# A nanobody against a Veillonella VRR-NUC domain

The starting design was a nanobody (VHH) of 122 residues, set against a VRR-NUC domain-containing protein from Veillonella. None of these binders was made or tested; structures and binding effects alike were computed.

Target sequence: MIEKDIERWLGIQLKKLGCIYMKFVSPGNDGVPDRIVVLPGGSVIFVELKDKKGVLMANQRIQVARLRKQGALVFVITGMVEAKLFVDDMERVIHELSSTRIPGNSHTTNH

Starting design: QVQLAESGGGLVQAGGSLRLSCAASGRTSLLLAMGWFRQAPGKERDFVAGILTPGTTTYYADSVKGRFTITRDNYKNTLYLQMDSLKPEDTAVYYCKGQVANSRGSGTADVWGQGTLVTVSS

Predicted structure:
Amino acid sequence: MIEKDIERWLGIQLKKLGCIYMKFVSPGNDGVPDRIVVLPGGSVIFVELKDKKGVLMANQRIQVARLRKQGALVFVITGMVEAKLFVDDMERVIHELSSTRIPGNSHTTNH
Amino acid sequence: QVQLAESGGGLVQAGGSLRLSCAASGRTSLLLAMGWFRQAPGKERDFVAGILTPGTTTYYADSVKGRFTITRDNYKNTLYLQMDSLKPEDTAVYYCKGQVANSRGSGTADVWGQGTLVTVSS
């Protein structure tokens, strides 16, 4: 399974969970993660996808380390098995967050 | 709100092992992710390892991969860092970090513990 197939599948699953899933591009900063994910509630995650044979290049390792040093959540997902595990974790955490959120955001459009 | 408290730091010989704990309390169901950072004397704080709650997805700095293992006990709301094959370069204050989801849509808020000192003697 090639990286493009994994990327498409991952995007579909994350959108079903209520996430925004977008390509991330930063001109002049080669190696930044490919995708940005915005969760319900506004949390932000960076994702780098590799197929089963793919490894991080040197510039990608540098950018991942820079982001993690700043405290950003950056996940490197290699192959479909890891992608499925990641979606399972995301589903569980998003479900838990929605069940404990302060109700004022979802049902009080009138004040 | 979430409070974090680290424990388990101490003095250990090179090649030894140590396990750090980080107990989370308060509204822990708002935790999206947890992790460990460390700050050596005279250096900037740097990333060590992280985990998504509920605890299957982990990630590590290159310098600790294969030697350190991050885990989380969801029942106790406790994050662990098992540190094996310790080197003098691992000497630092280790901080537990939680990423708390902001229900009002302004992103995540960071929560930090007070830190625990790990000293690795040669």

Residues are numbered sequentially along each chain, without an antibody numbering scheme.

The binder lay across a surface of helices and strands. In its CDR2, L52 rested on the target's F75 and F86, P54 lay against a target helix, and T56 and T57 hydrogen-bonded to that helix's D89. CDR1 reached the target's L73, V93 and T100, while CDR3 met its S43, G71, L73 and L97. Framework residues E44 and D62 formed salt bridges with the target's K69 and R61. Each mutant was built from the best design so far, the incumbent, and compared with it.

## Y59T

The binder's Y59, in CDR2, lay against the target's R68 and F75. Y59T yielded a binder predicted to grip the target more firmly than the starting design, and it became the incumbent. Threonine kept the contact with F75 and hydrogen-bonded to R68. Its short side chain probably suited a spot where an aromatic ring adjoined a charged group, offering a methyl to one and a hydroxyl to the other.

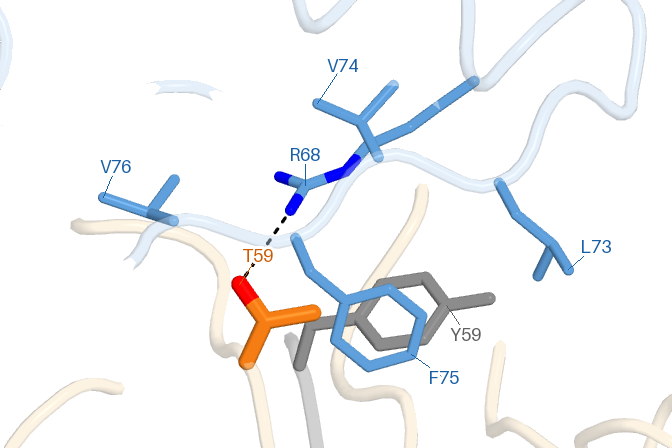
Y59T, with the old side chain in gray, the new one in orange and target residues, including R68 and F75, in blue. The close-ups each come from a single predicted structure, whose polar contacts are dashed; some don't hold up in repeat predictions, and the text doesn't count them.

## T58P and T59R

In CDR2, T58 grazed the target's F75, while T59 touched F75 and bonded to R68. With T58P and T59R together, predicted binding got far worse, and the incumbent stayed. No reliable pose emerged. Proline may have distorted the backbone, or the new arginine may have been repelled by the target's R68.

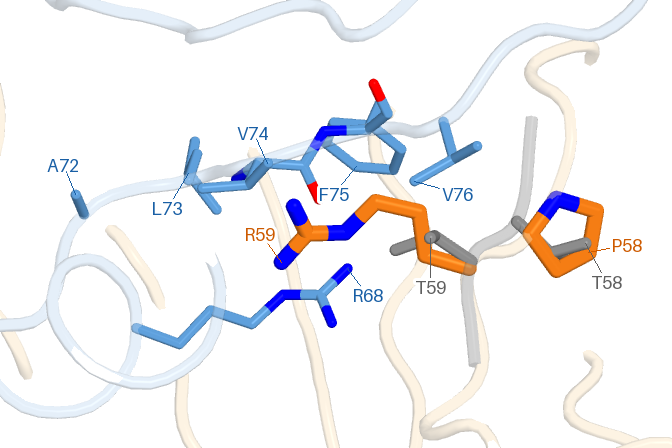
T58P and T59R, laid onto the earlier pose, near target R68 and F75.

## R104Q

R104, in CDR3, only brushed the target's N105. Mutant R104Q left computed binding essentially preserved and was not adopted. Glutamine found no steady partner, suggesting that neither side chain contributed much in this setting.

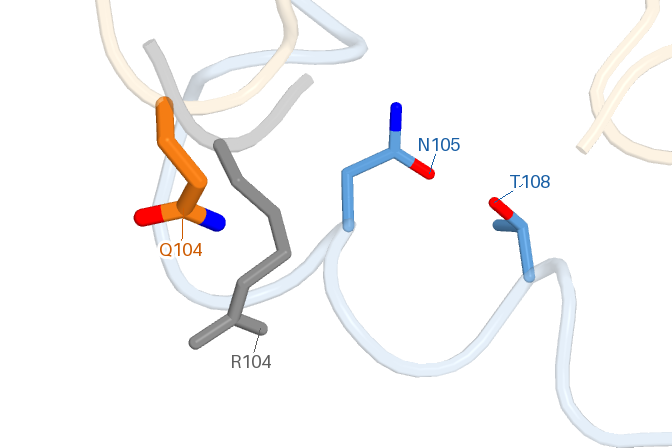
R104Q near target N105 and T108.

## I51R and L52T

In CDR2, I51 skimmed the target's F75, whereas L52 nestled against F75, F86, D89 and M90. The variant with I51R and L52T was by far the weaker binder in prediction and was set aside. The pose moved, R51 found no lasting contact, and T52 retained only F75. The binder's T56 also lost a hydrogen bond to target D89. Threonine was plausibly too short and polar for this largely hydrophobic patch, though the arginine could have shared the blame.

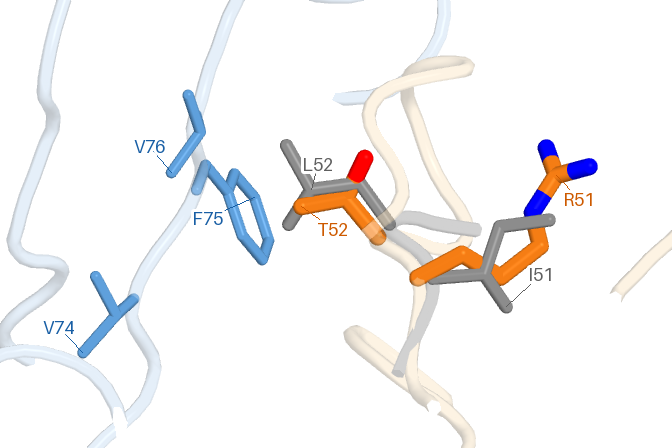
L52T and I51R near target V74, F75 and V76, with the old binder laid onto the new pose.

## L52D and T59Y

L52D replaced the leucine on that same patch, and T59Y restored tyrosine where threonine had bonded to the target's R68. This sequence was predicted to bind much more loosely and was dropped. It could not be placed with confidence. Since the starting design had docked with Y59, aspartate was the likelier cause: it would bury a negative charge among the target's phenylalanines, close to the acidic D89.

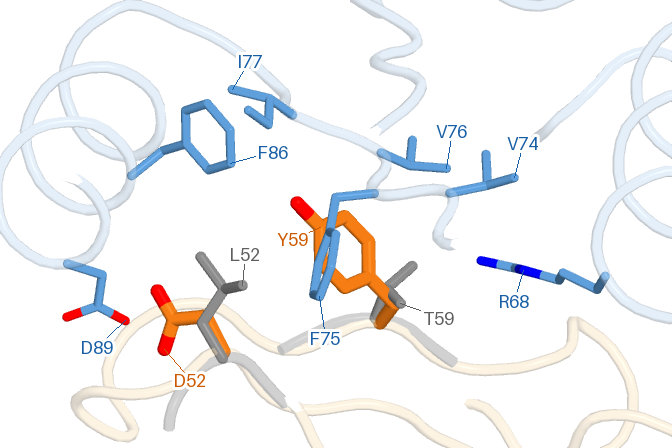
L52D and T59Y, laid onto the earlier pose, near target R68, F75, F86 and D89.

## L52D and P54V

Here L52D was paired with P54V, which replaced a CDR2 proline lying against the target's D89, R92 and V93. The pair yielded a binder expected to grip far less firmly than the incumbent, which remained. Again the pose was uncertain. A buried charge at position 52 was a plausible cause, but losing proline could also have reshaped the loop.

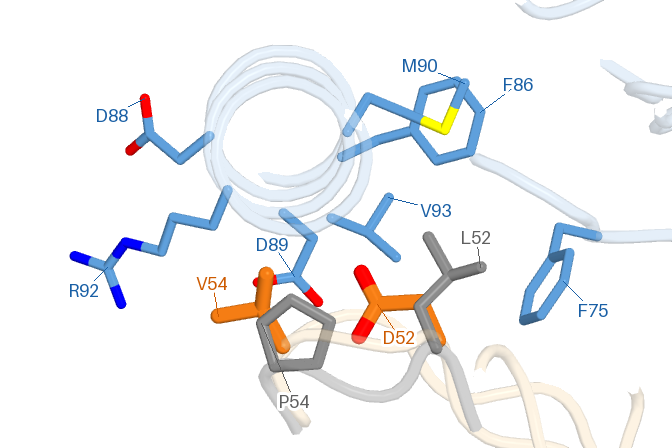
L52D and P54V, laid onto the earlier pose, near target F75, F86, D89, R92 and V93.

## S29G and L32K

In CDR1, S29 touched the target's E96 and hydrogen-bonded to T100, while L32 lay on L73 and V93. With S29G and L32K, modelled binding got much worse, and neither mutation was kept. No dependable binding geometry was found. The pair had both removed a hydrogen bond and brought a charge to a hydrophobic surface, and either might have mattered.

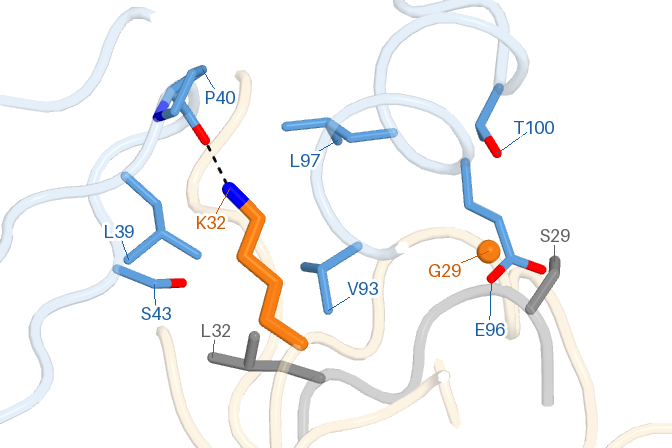
S29G and L32K near target L39, V93, E96 and T100.

## S29G

This mutant changed only the serine that met the target's E96 and T100. Predicted binding was roughly preserved, and the incumbent was retained. Glycine merely grazed E96, L97 and T100, so the serine's hydrogen bond appeared dispensable. That pointed to L32K as the main liability in the previous mutant, presumably because lysine suited the target's L73 and V93 poorly.

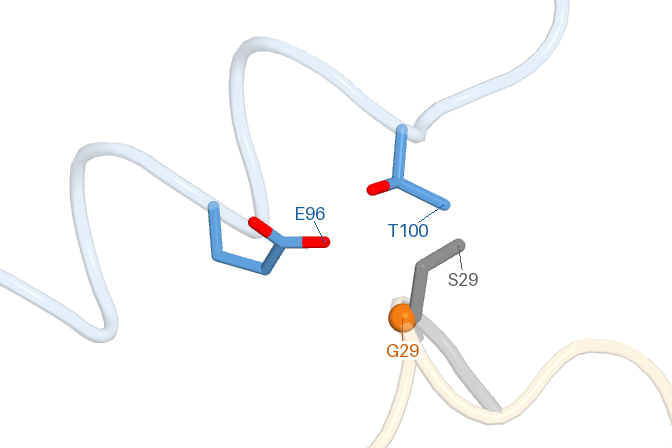
S29G near target E96 and T100.

## L30Q and P54R

L30, in CDR1, leaned on the target's T100, and P54 on its D89, R92 and V93. The variant with L30Q and P54R was computed to be neither clearly stronger nor weaker, and was not carried forward. Q30 made only glancing contacts. R54 kept R92 and V93 and formed a salt bridge with the target's E96. Elsewhere, the binder's T59 gained a hydrogen bond to the backbone of target V76, while its S29 and T56 lost bonds to T100 and D89. Gains and losses may have cancelled.

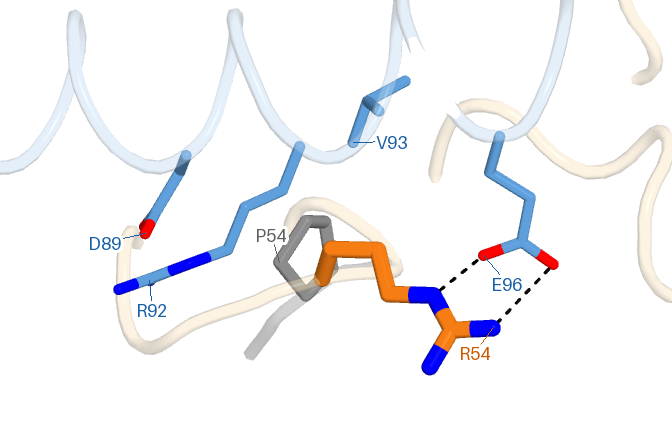
P54R near target D89, R92, V93 and E96.

## G55R

G55, in the CDR2 turn, lay just within reach of the target's D89. The sequence containing G55R was predicted to bind far more loosely and was discarded. Although arginine might have paired with that aspartate, no credible pose resulted. The turn may have required a backbone conformation favorable to glycine, or lacked room for a side chain.

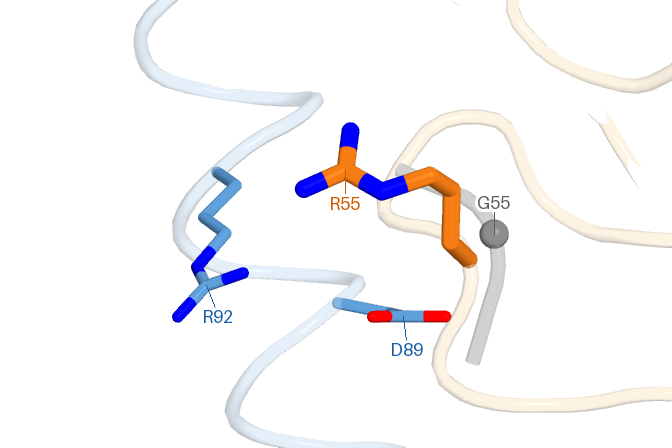
G55R, laid onto the earlier pose, near target D89 and R92.

## Q99L

Q99, in CDR3, rested against the target's L73. Q99L yielded a binder modelled to grip much less firmly than the incumbent, which stood. Leucine still touched L73, but the pose shifted and the binder's L30 left target T100. The contacts did not explain so large a loss; perhaps the glutamine's polar amide had helped position the binder.

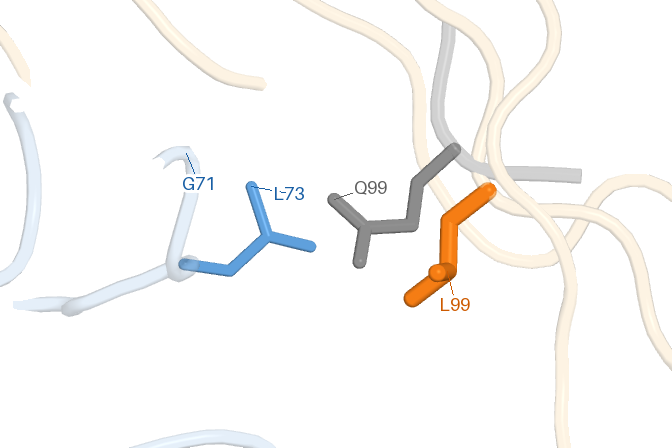
Q99L near target G71 and L73.

## L30G

L30G removed the CDR1 side chain that leaned on the target's T100. Predicted binding got better, and this mutant, carrying Y59T and L30G, became the incumbent. Glycine only brushed the target's L97, and the binder's S29 lost its contact with E96 and its bond to T100. These losses did not account for the gain. A more flexible CDR1 may have let the rest of the interface settle.

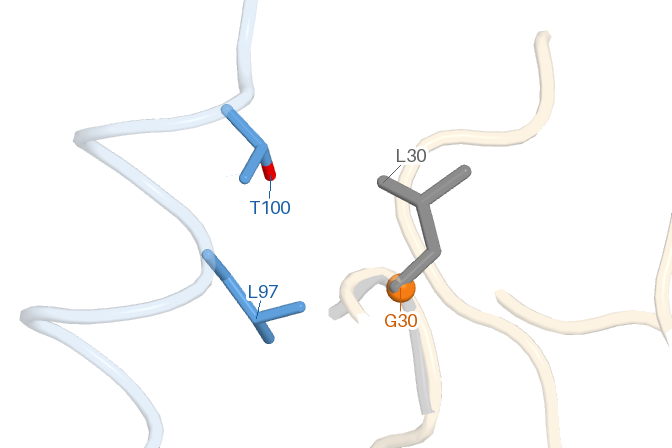
L30G near target L97 and T100.

## L52V and T57G

L52 occupied the patch around the target's F75, F86 and M90. The binder's T57 touched both phenylalanines and hydrogen-bonded to target D89 and the backbone of L85. In mutant L52V with T57G, computed binding was greatly diminished, and the incumbent held. The pose could no longer be resolved. Shrinking both residues probably left the patch underfilled and removed threonine's hydroxyl bonds, although their separate effects remained unknown.

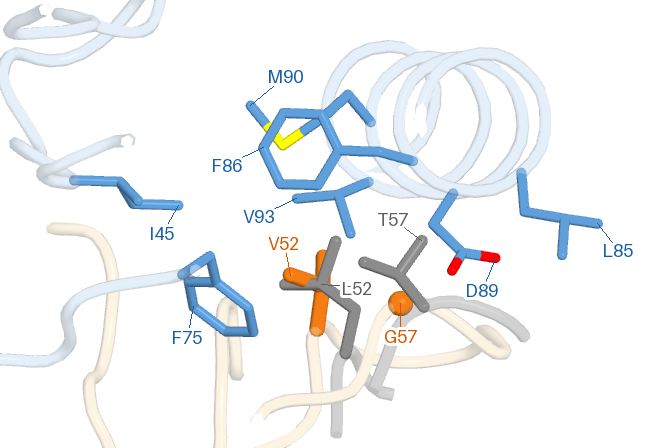
L52V and T57G near target F75, L85, F86, D89 and M90.

## P54V

The binder's P54 still lay against the target's D89, R92 and V93. The P54V variant was predicted to be much the weaker binder and was rejected. Valine kept R92 and V93, but target D89 lost its contacts with binder positions 52 and 54 and a hydrogen bond from T56. Proline probably held the turn in shape. The earlier P54R mutant had also lost that bond with little net cost, perhaps offset by its salt bridge or by L30Q.

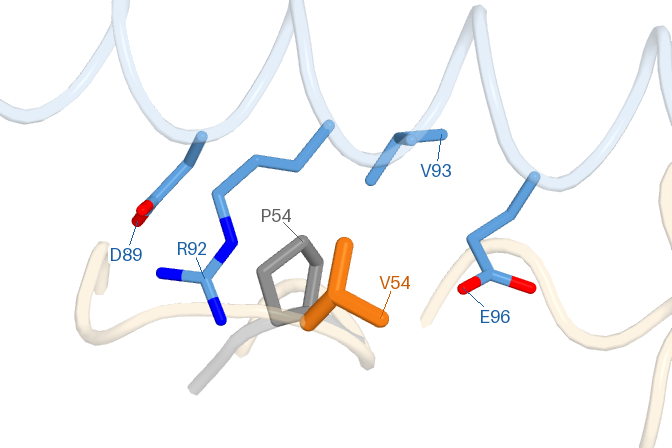
P54V near target D89, R92, V93 and E96.

## D110N

D110, in CDR3, had only a glancing contact with the target's G71. The sequence containing D110N bound with about the same predicted tightness and was not kept. Asparagine skimmed Q70 and G71, suggesting that charge mattered little at this edge.

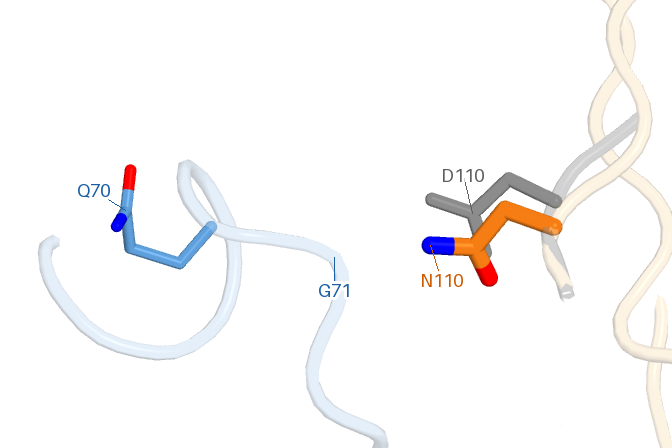
D110N near target Q70 and G71.

## G55S

G55S put a small polar side chain on the CDR2 glycine beside the target's D89. It yielded a binder expected to grip far less firmly, leaving the incumbent in place. As with arginine, no trustworthy pose was obtained. Such different replacements faring alike suggested that the turn needed glycine's backbone freedom or its lack of a side chain.

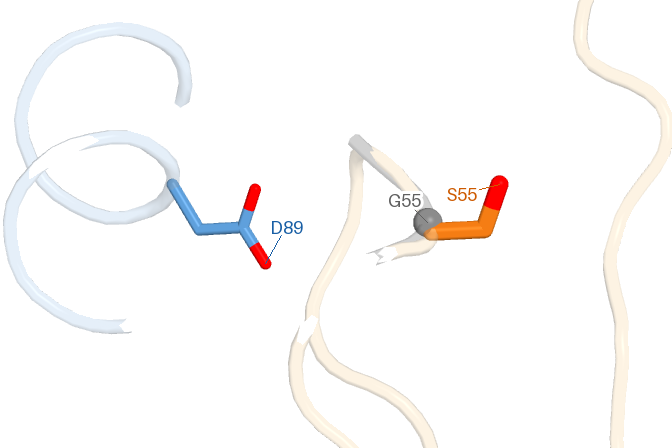
G55S, laid onto the earlier pose, near target D89.

## N102H and R104Q

In CDR3, N102 had no steady target partner, and R104 only brushed the target's N105. With N102H and R104Q, modelled binding got better, and both mutations entered the incumbent. H102 lay against the target's G42 and S43 and bonded to S43 through its own backbone, while Q104 hydrogen-bonded to T100. The binder's Q99 gave up a bond to the backbone of target G71. Because R104Q alone had been neutral in an earlier background, histidine may have seated the loop, but it was never tested by itself.

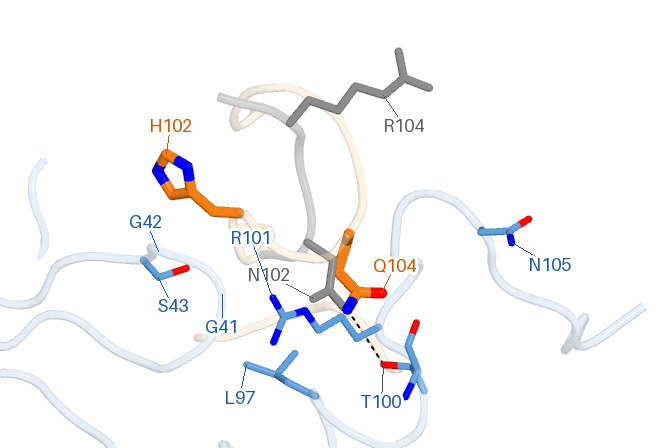
N102H and R104Q near target G42, S43, T100 and N105.

## A33L and T53M

A33, in CDR1, touched the target's L73, and T53, in CDR2, grazed its V93. In mutant A33L with T53M, predicted binding was sharply diminished, and the incumbent stayed. L33 reached the target's I45 as well as L73, while M53 only skimmed D89 and V93. The pose shifted, and despite new contacts elsewhere, the binder's L32 and Q99 both left L73. The added bulk may have pushed the surfaces out of register, though neither mutation was isolated.

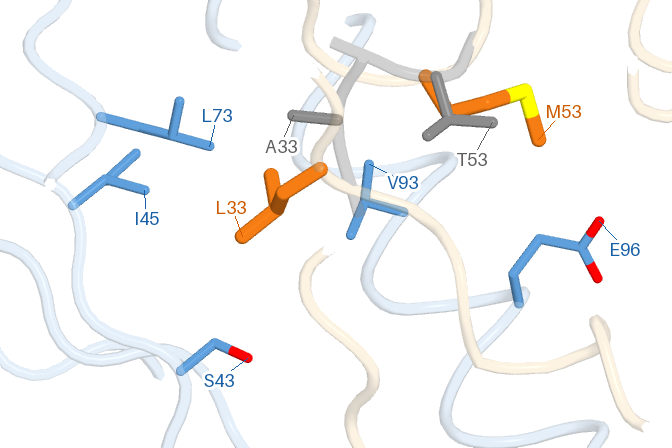
A33L and T53M near target I45, L73 and V93.

## The final design

The best design carried L30G, Y59T, N102H and R104Q. It was predicted to bind far better than the start, with a confidently modelled interface.

Final sequence: QVQLAESGGGLVQAGGSLRLSCAASGRTSGLLAMGWFRQAPGKERDFVAGILTPGTTTTYADSVKGRFTITRDNYKNTLYLQMDSLKPEDTAVYYCKGQVAHSQGSGTADVWGQGTLVTVSS

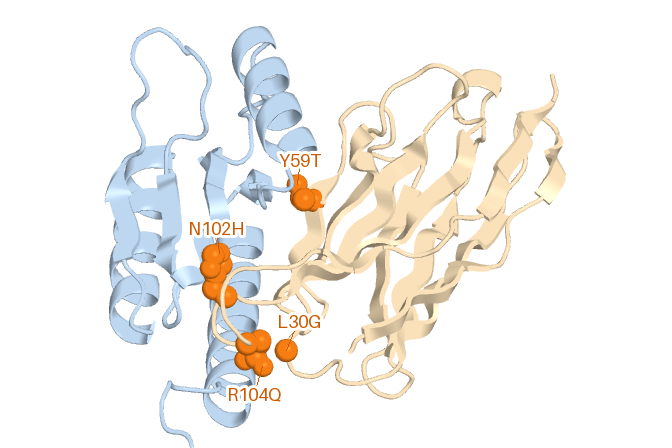
The final complex, with the target in pale blue, the binder in pale orange and side chains differing from the start as orange spheres.

## What the predictions favored

CDR2 appeared to carry the interface. The predictions favored leucine at binder position 52 against the target's F75, F86 and M90, threonines at 56 and 57 bonding to D89, and threonine over tyrosine at 59, beside R68. The turn fared well with glycine at 55 and proline at 54, where arginine was tolerated alongside L30Q.

Around the target's L73 and V93, the favored binder residues were a hydrophobic L32, a small A33 and a polar Q99. Glycine was preferred to leucine at 30, and H102 with Q104 extended the interface to the target's S43 and T100. The framework salt bridges remained, their importance untested, while binder positions 29 and 110 accepted the mutations tried.

The predictions argued against a side chain at 55, valine at 54 and leucine at 99. Less certainly, since the evidence came from paired mutations, they disfavored charge at 32 or 52, smaller residues at 52 and 57, added bulk at 33 and 53, arginine at 51 or 59, and proline at 58.